Reading the interface between a nanobody and a CRM domain

The starting design is a 122-residue nanobody set against a CRM domain-containing protein from Betaproteobacteria. Every structure and binding effect described here is a computed prediction, and none has been measured.

Target sequence: MKSLSSAERRLLKARAHALRPVVTVGNQRLSASLLKEIETSLRAHDLIKIRVTGDDRDLRQAVLGEICNRTGASPVQHIGKILVVYRENTEPPAPAPKKRAVRKQPRRAKRSFQNT

Starting design: QVQLQESGGGLVQPGGSLRLSCAASGFTVDPSYSSWVRQAPGEGREWVSSIRTRDDSTYYADSVKGRFTIARDNVKNTLYLLMDSLKSDDTAVYYCAKVVFDEETGEVSLYWGQGTQVTVSS

Co-folded model of the target and the binder:
Amino acid sequence: MKSLSSAERRLLKARAHALRPVVTVGNQRLSASLLKEIETSLRAHDLIKIRVTGDDRDLRQAVLGEICNRTGASPVQHIGKILVVYRENTEPPAPAPKKRAVRKQPRRAKRSFQNT
Amino acid sequence: QVQLQESGGGLVQPGGSLRLSCAASGFTVDPSYSSWVRQAPGEGREWVSSIRTRDDSTYYADSVKGRFTIARDNVKNTLYLLMDSLKSDDTAVYYCAKVVFDEETGEVSLYWGQGTQVTVSS
């Protein structure tokens, strides 16, 4: 796991602002399939946003730590029920997200813009 | 029956030192991550320090960096917080917290001790 400088963390936070969550973690569970989905997302994108349900901030922080422990990602941010993690990837991201231009209002307004 | 028991708190003068201990028992899966969290009277909980079991990476709140050291002893199954250069602002109840990940169920669980009082009197 790489240590992030203060400058790197600030840039990553700015990038994360426009992202949509790629997965939701509920009931404090990181199932094998969910961890695989997170891993797949980190291979496709070096920076991802994860939603975590639950009212206990300490437990949400524990989930963030465990995700980073399992994937080797660095924690970037924990605000409310949103977690942001970063893992440098030597492979280029597969597609540029064409749907960024529609994040304000697409015609059918939907959107998962990160991978499957 | 997971049990976490903190000890080592007490009354100390400003500039003094204390070592807190957290003895753990009853875990069937090793915790992946262990933390110290403190709470001053009338305030919310404040995270102090963490250590990750996998590689012993350590993390500290800015308010304690350079003064506090987290460590663990796997043989004794004990977590430590070495506190140096204590200030009145460090007065709080200090809690040990541990995270367990159950790979079979996918559950992430958080366990707390009862806390130990640290009082720094000027």

Numbering runs sequentially along each chain and follows no antibody scheme. The binder's CDR3 loop spans a target loop, Q28 to L30, and a helical stretch, D58 to R70. Binder T105, G106 and V108 hydrogen-bond to the loop through their backbones, while V99, F101, V108 and L110 rest against the helix. CDR1 meets target G65 and E66, and CDR2 reaches target M1 and N69. Salt bridges join binder R45 to target D58 and binder E103 to target R70. Each variant is made from the running best and compared with it.

1. Problem: Could E to S at position 107 give the binder a tighter predicted hold on the target? Solution: No, the predicted hold stays similar. This CDR3 glutamate only brushes target Q28 and R29. Serine makes a hydrogen bond to R29, but to no clear benefit, and the starting design remains the running best.

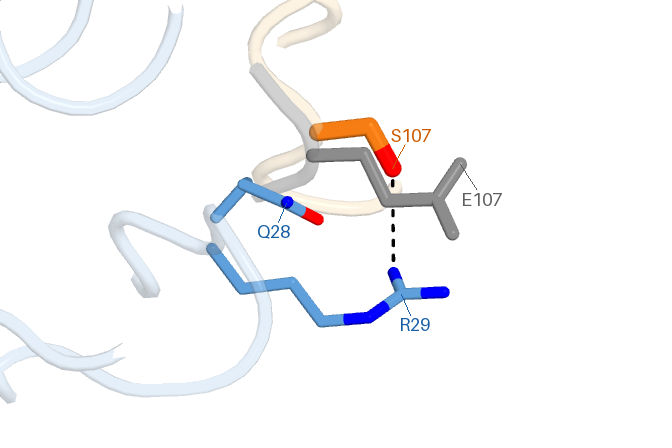
E to S at position 107 beside target Q28 and R29, with the old side chain gray, the new one orange and target residues blue. Here and below, any dashes link polar atoms that lie close in one sampled model; the text follows the consensus of the predictions, so the two can differ.

2. Problem: Is the variant with V to M at position 108 and L to Y at position 110 predicted to be the better binder? Solution: No, it is predicted far worse. In CDR3, V108 nestles among target L30, A62, V63 and E66, and L110 lies against D58 and L59. The variant cannot be placed reliably on the target. The larger side chains may crowd this surface, but neither can be blamed alone, and both are dropped.

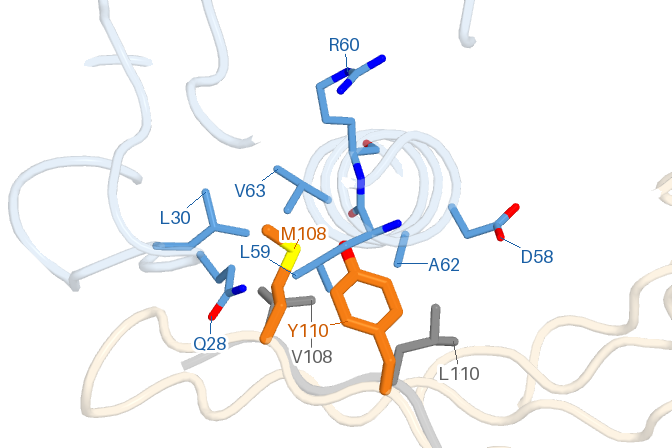
V to M at position 108 and L to Y at position 110, laid onto the earlier pose near target L30, D58, L59, A62 and V63.

3. Problem: Does E to D at position 103 weaken or strengthen the modelled association? Solution: It does neither. Both acids form a salt bridge from CDR3 to target R70, which suggests that the pairing tolerates a shorter side chain. E103 stays.

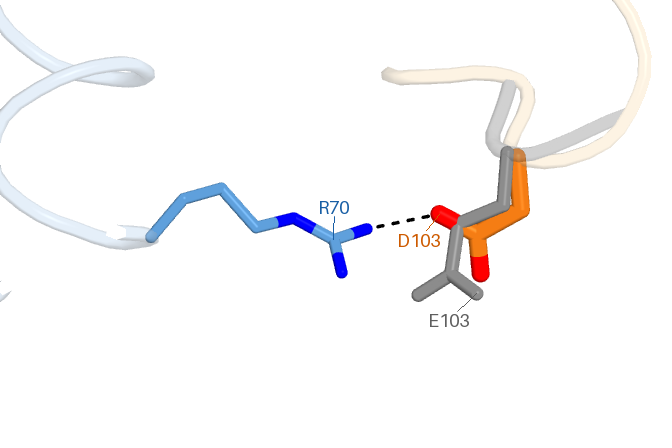
E to D at position 103, with target R70.

4. Problem: Is the combined effect of V to S at position 29 and E to L at position 107 on predicted affinity enhancing, neutral or detrimental? Solution: Enhancing. Binder position 29, in CDR1, has no lasting target contact with either residue. L107 settles against target R29, which glutamate only grazes, and binder Y33 gains contact with target A62. Leucine may suit the hydrocarbon stem of arginine, although neither mutation is tested alone. Both enter the running best.

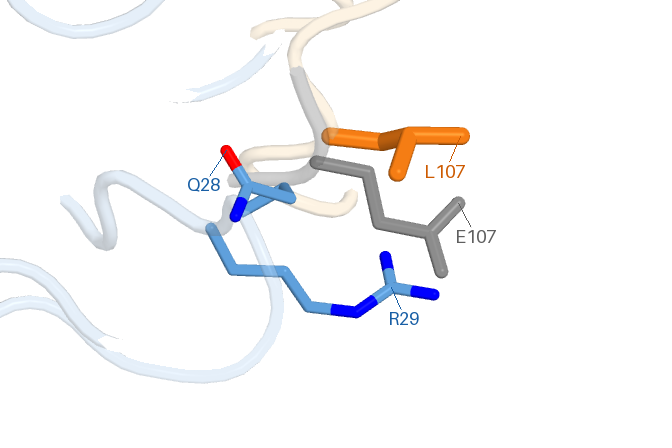
E to L at position 107, with target Q28 and R29.

5. Problem: Could L to H at position 110 tighten the computed hold? Solution: No, the computed hold is far looser. Leucine lies against target D58 and L59, whereas the histidine variant has no dependable bound arrangement. A polar ring probably fits this spot poorly, a reading consistent with the earlier tyrosine variant. L110 stays.

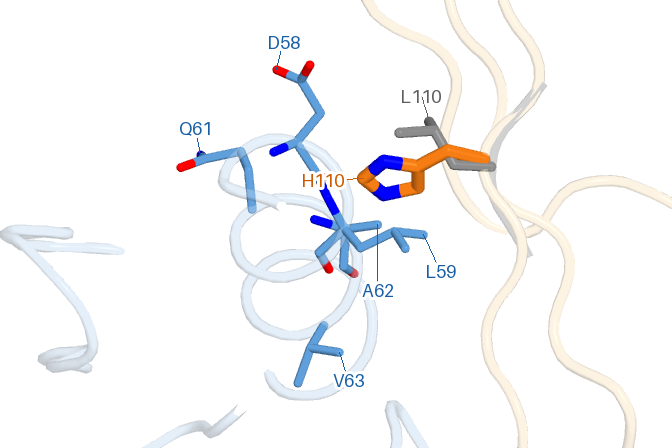
L to H at position 110, laid onto the earlier pose near target D58, L59 and A62.

6. Problem: Is the variant with V to T at position 108 predicted to bind better? Solution: No, it is predicted far worse. Threonine keeps the backbone pairing with target Q28, adds another hydrogen bond to it and still touches A62 and V63, but it loses the packing against L30 and E66. Binder Y33 and E103 also lose packing against target A62 and R70, respectively. Threonine is close to valine in size, so the likely cost is a hydroxyl where a nonpolar methyl fits. V108 stays.

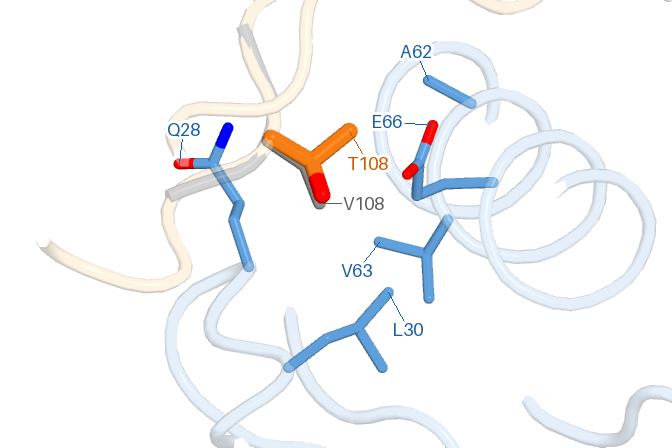
V to T at position 108, with the old binder laid onto the new pose near target Q28, L30, A62, V63 and E66.

7. Problem: Does R to F at position 52 weaken or strengthen the predicted association? Solution: It strengthens it. This CDR2 arginine leans on target N69, while phenylalanine covers M1 and G65 as well. Binder D55 and Y59 gain hydrogen bonds to the target backbone at M1 and K2, respectively. A flat ring plausibly suits the helix where glycine leaves its surface open. F52 joins the running best.

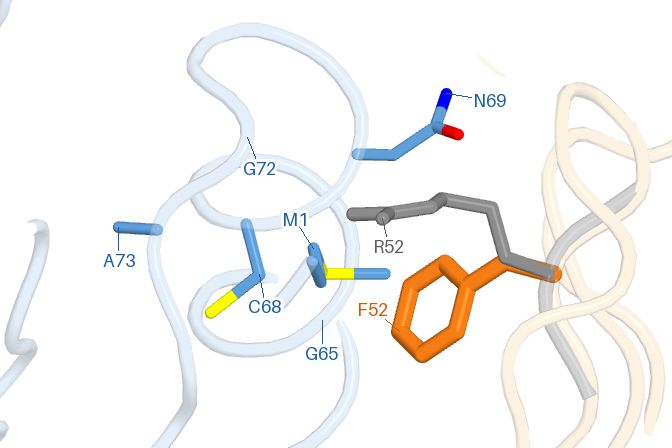
R to F at position 52, with target residues including M1, G65 and N69.

8. Problem: How does T to W at position 105 affect computed affinity: is it enhancing, neutral or detrimental? Solution: Strongly detrimental. The backbone of T105 hydrogen-bonds to target R29, and with tryptophan no trustworthy placement emerges. The bulky ring may disturb this part of CDR3, but there are no new contacts to confirm that. T105 stays.

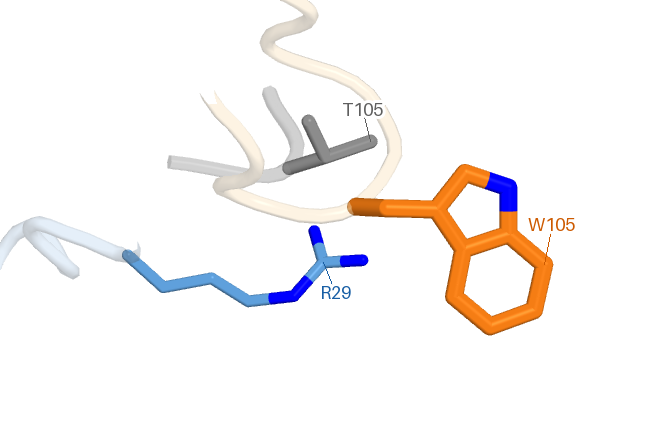
T to W at position 105, laid onto the earlier pose beside target R29.

9. Problem: Could F to L at position 52 and D to L at position 55 give a tighter modelled hold? Solution: No, the modelled hold is looser. In CDR2, L52 touches target C68 and N69 but gives up M1 and G65. L55 meets target G72 in place of aspartate's hydrogen bond to the M1 backbone, and binder Y59 trades its bond to target K2 for contact with S74. Releasing the target's N-terminus may be the cost, though the two effects cannot be separated. Neither mutation is kept.

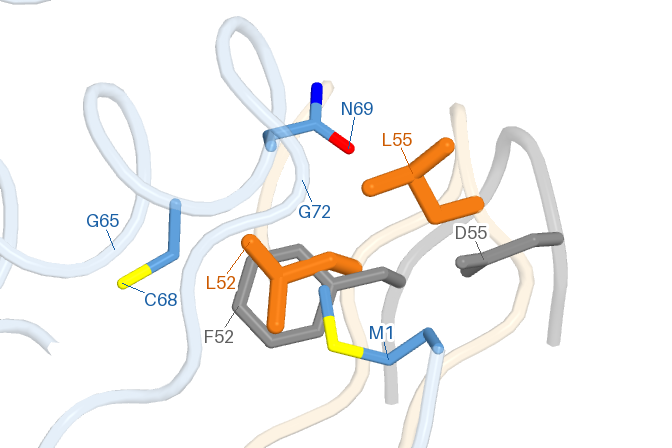
F to L at position 52 and D to L at position 55, with target M1, G65, C68, N69 and G72.

10. Problem: Is the variant with T to I at position 53 expected to be the better binder? Solution: No, it is predicted comparable. This CDR2 threonine makes no consistent contact, and isoleucine only skims target N69, apparently too lightly to matter. T53 stays.

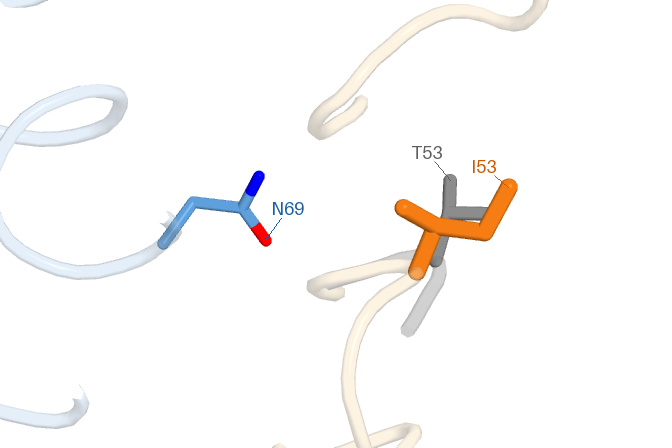
T to I at position 53, with target N69.

11. Problem: Does V to F at position 100 weaken or strengthen the computed association? Solution: It strengthens it. Neither residue at this CDR3 position keeps contact with the target. Elsewhere, binder S32 gains a hydrogen bond to target N69, while binder F52 leaves target G65 and the bonds from binder D55 and Y59 to target M1 and K2 disappear. These contacts do not explain the gain. F100 joins the running best.

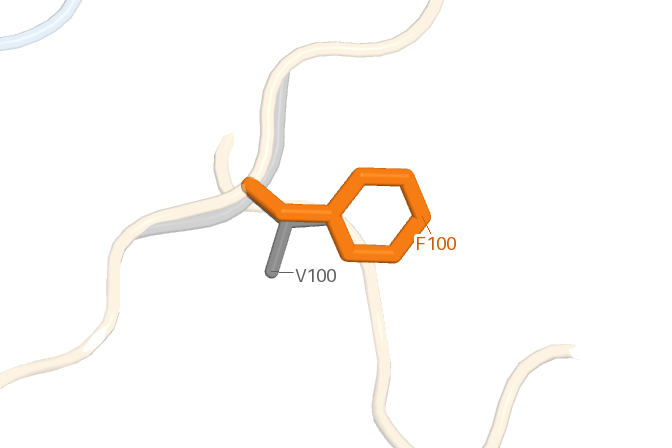
V to F at position 100, with no target residue near enough to draw.

12. Problem: Is R to L at position 54 enhancing, neutral or detrimental for predicted affinity? Solution: Neutral. This CDR2 arginine sits near target R70, which is also positive. Leucine removes that pairing and lightly touches N69, while binder V108 gains packing against target Q28. The repulsion seems to cost little, and R54 stays.

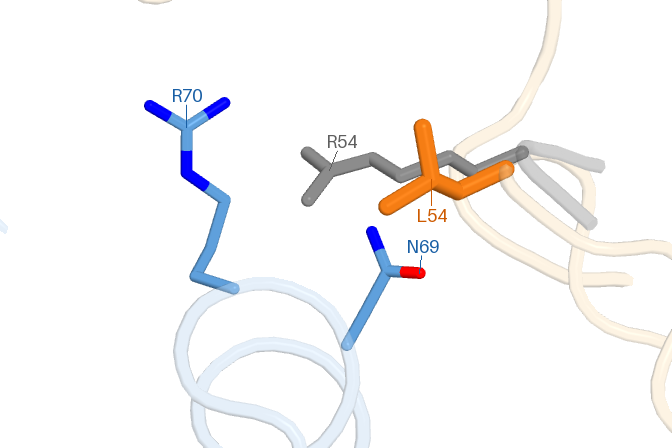
R to L at position 54, with target N69 and R70.

13. Problem: Could S to F at position 32 and G to E at position 106 tighten the predicted hold? Solution: No, the predicted hold is far looser. In CDR1, F32 replaces serine's hydrogen bonds to target E66 and N69 with packing. In CDR3, E106 keeps the backbone pairing with target L30 and adds a salt bridge to R29, contact with S31 and a hydrogen bond to the A32 backbone. Binder F52 and Y59 gain packing, but Y33 loses its bond to the backbone of target A62. Lost hydrogen bonds or the loss of glycine's flexibility may outweigh these additions, and the variant cannot tell us which. Both mutations are dropped.

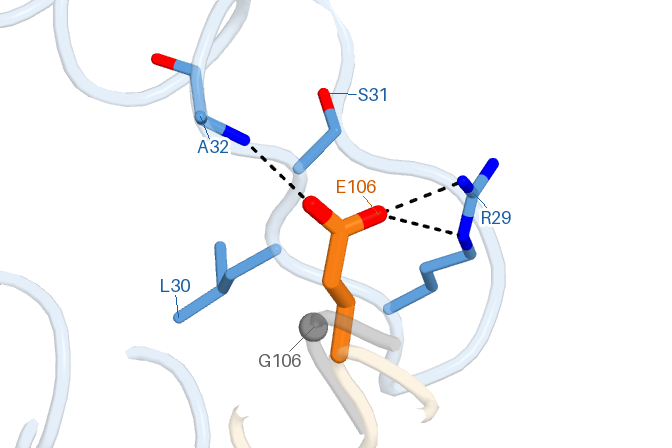
G to E at position 106, with target R29, L30, S31 and A32.

14. Problem: Is the variant with E to Y at position 103 predicted to be the better binder? Solution: No, it is predicted comparable. Tyrosine rests against target R70 where glutamate forms a salt bridge. As aspartate also serves, it appears that either charge pairing or ring packing will do. E103 stays.

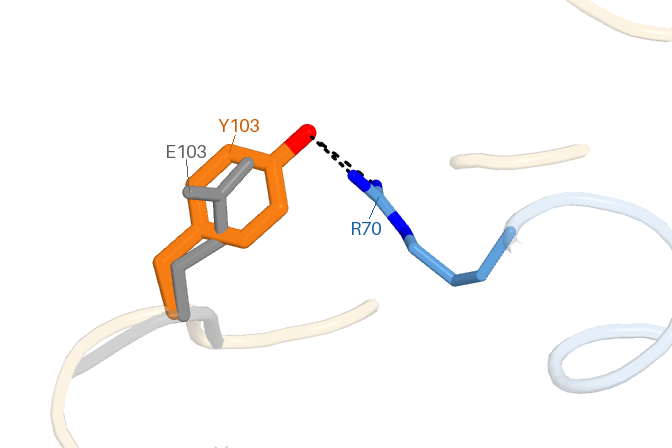
E to Y at position 103, with target R70.

15. Problem: Does Y to T at position 33 weaken or strengthen the modelled association? Solution: It does neither. This CDR1 tyrosine lies over target G65 and bonds to the A62 backbone, whereas threonine only grazes G65, E66 and N69. The binder shifts, its S32 losing the bond to target N69 and its framework W47 engaging target D58 and Q61. The gains may offset the losses. Y33 stays.

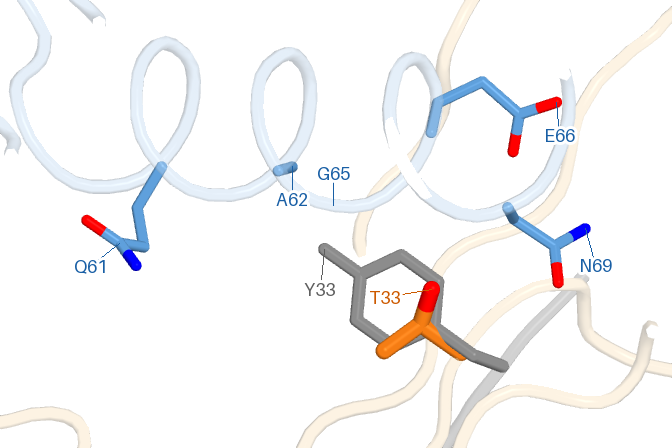
Y to T at position 33, with target Q61, A62, G65, E66 and N69.

16. Problem: Is the effect of F to Y at position 52 on computed affinity enhancing, neutral or detrimental? Solution: Neutral. Tyrosine keeps the contacts with target M1 and N69 and adds G65. Binder Y33 gains a hydrogen bond to the backbone of target Q61, while binder S32 loses its bond to N69. The shared ring probably matters more than the hydroxyl. F52 stays.

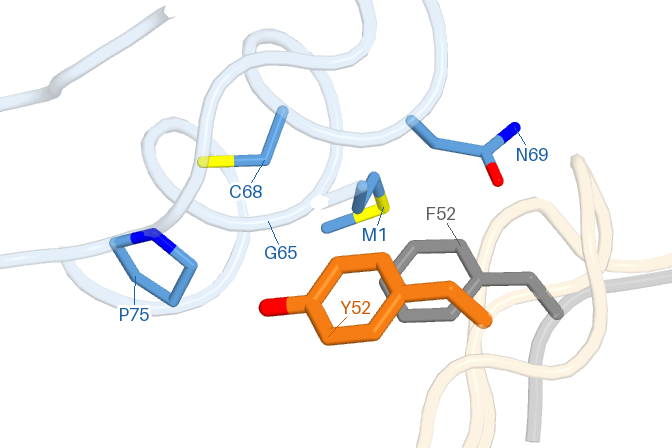
F to Y at position 52, with target residues including M1, G65 and N69.

The best design overall is variant 11, which is predicted to bind far better than the start and has a confidently modelled interface. It carries V to S at position 29, R to F at position 52, V to F at position 100 and E to L at position 107.

Final design: QVQLQESGGGLVQPGGSLRLSCAASGFTSDPSYSSWVRQAPGEGREWVSSIFTRDDSTYYADSVKGRFTIARDNVKNTLYLLMDSLKSDDTAVYYCAKVFFDEETGLVSLYWGQGTQVTVSS

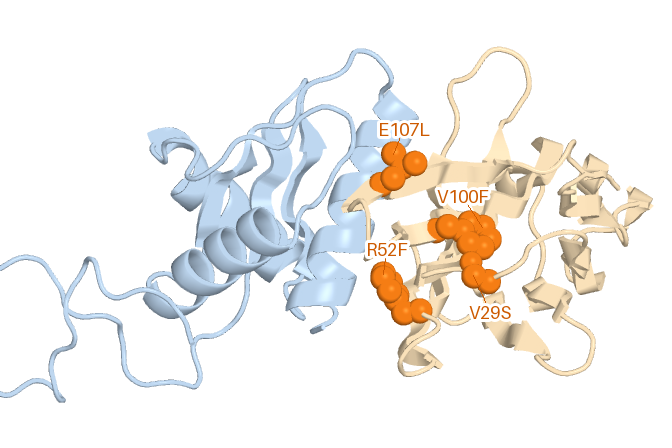
The whole final complex, with the target pale blue, the binder pale orange and side chains that differ from the start as orange spheres.

For this target, the predictions favor a CDR3 that pairs its backbone with target Q28 and L30 and sets nonpolar side chains against the helix: valine at binder position 108 and leucine at 110, alongside the unvaried V99 and F101. They also favor an aromatic ring at 52, leucine at 107 together with serine at 29, and phenylalanine at 100, whose benefit appears indirect. Binder positions 33, 53, 54 and 103 tolerate the replacements tried without improving.

The predictions argue against threonine at 108, histidine at 110, tryptophan at 105, enlarging 108 and 110 together, and replacing the binder's small S32 and G106 together with phenylalanine and glutamate. An added hydrogen bond or salt bridge is no guarantee of better predicted binding here, so preserving the close fit of CDR3 comes first.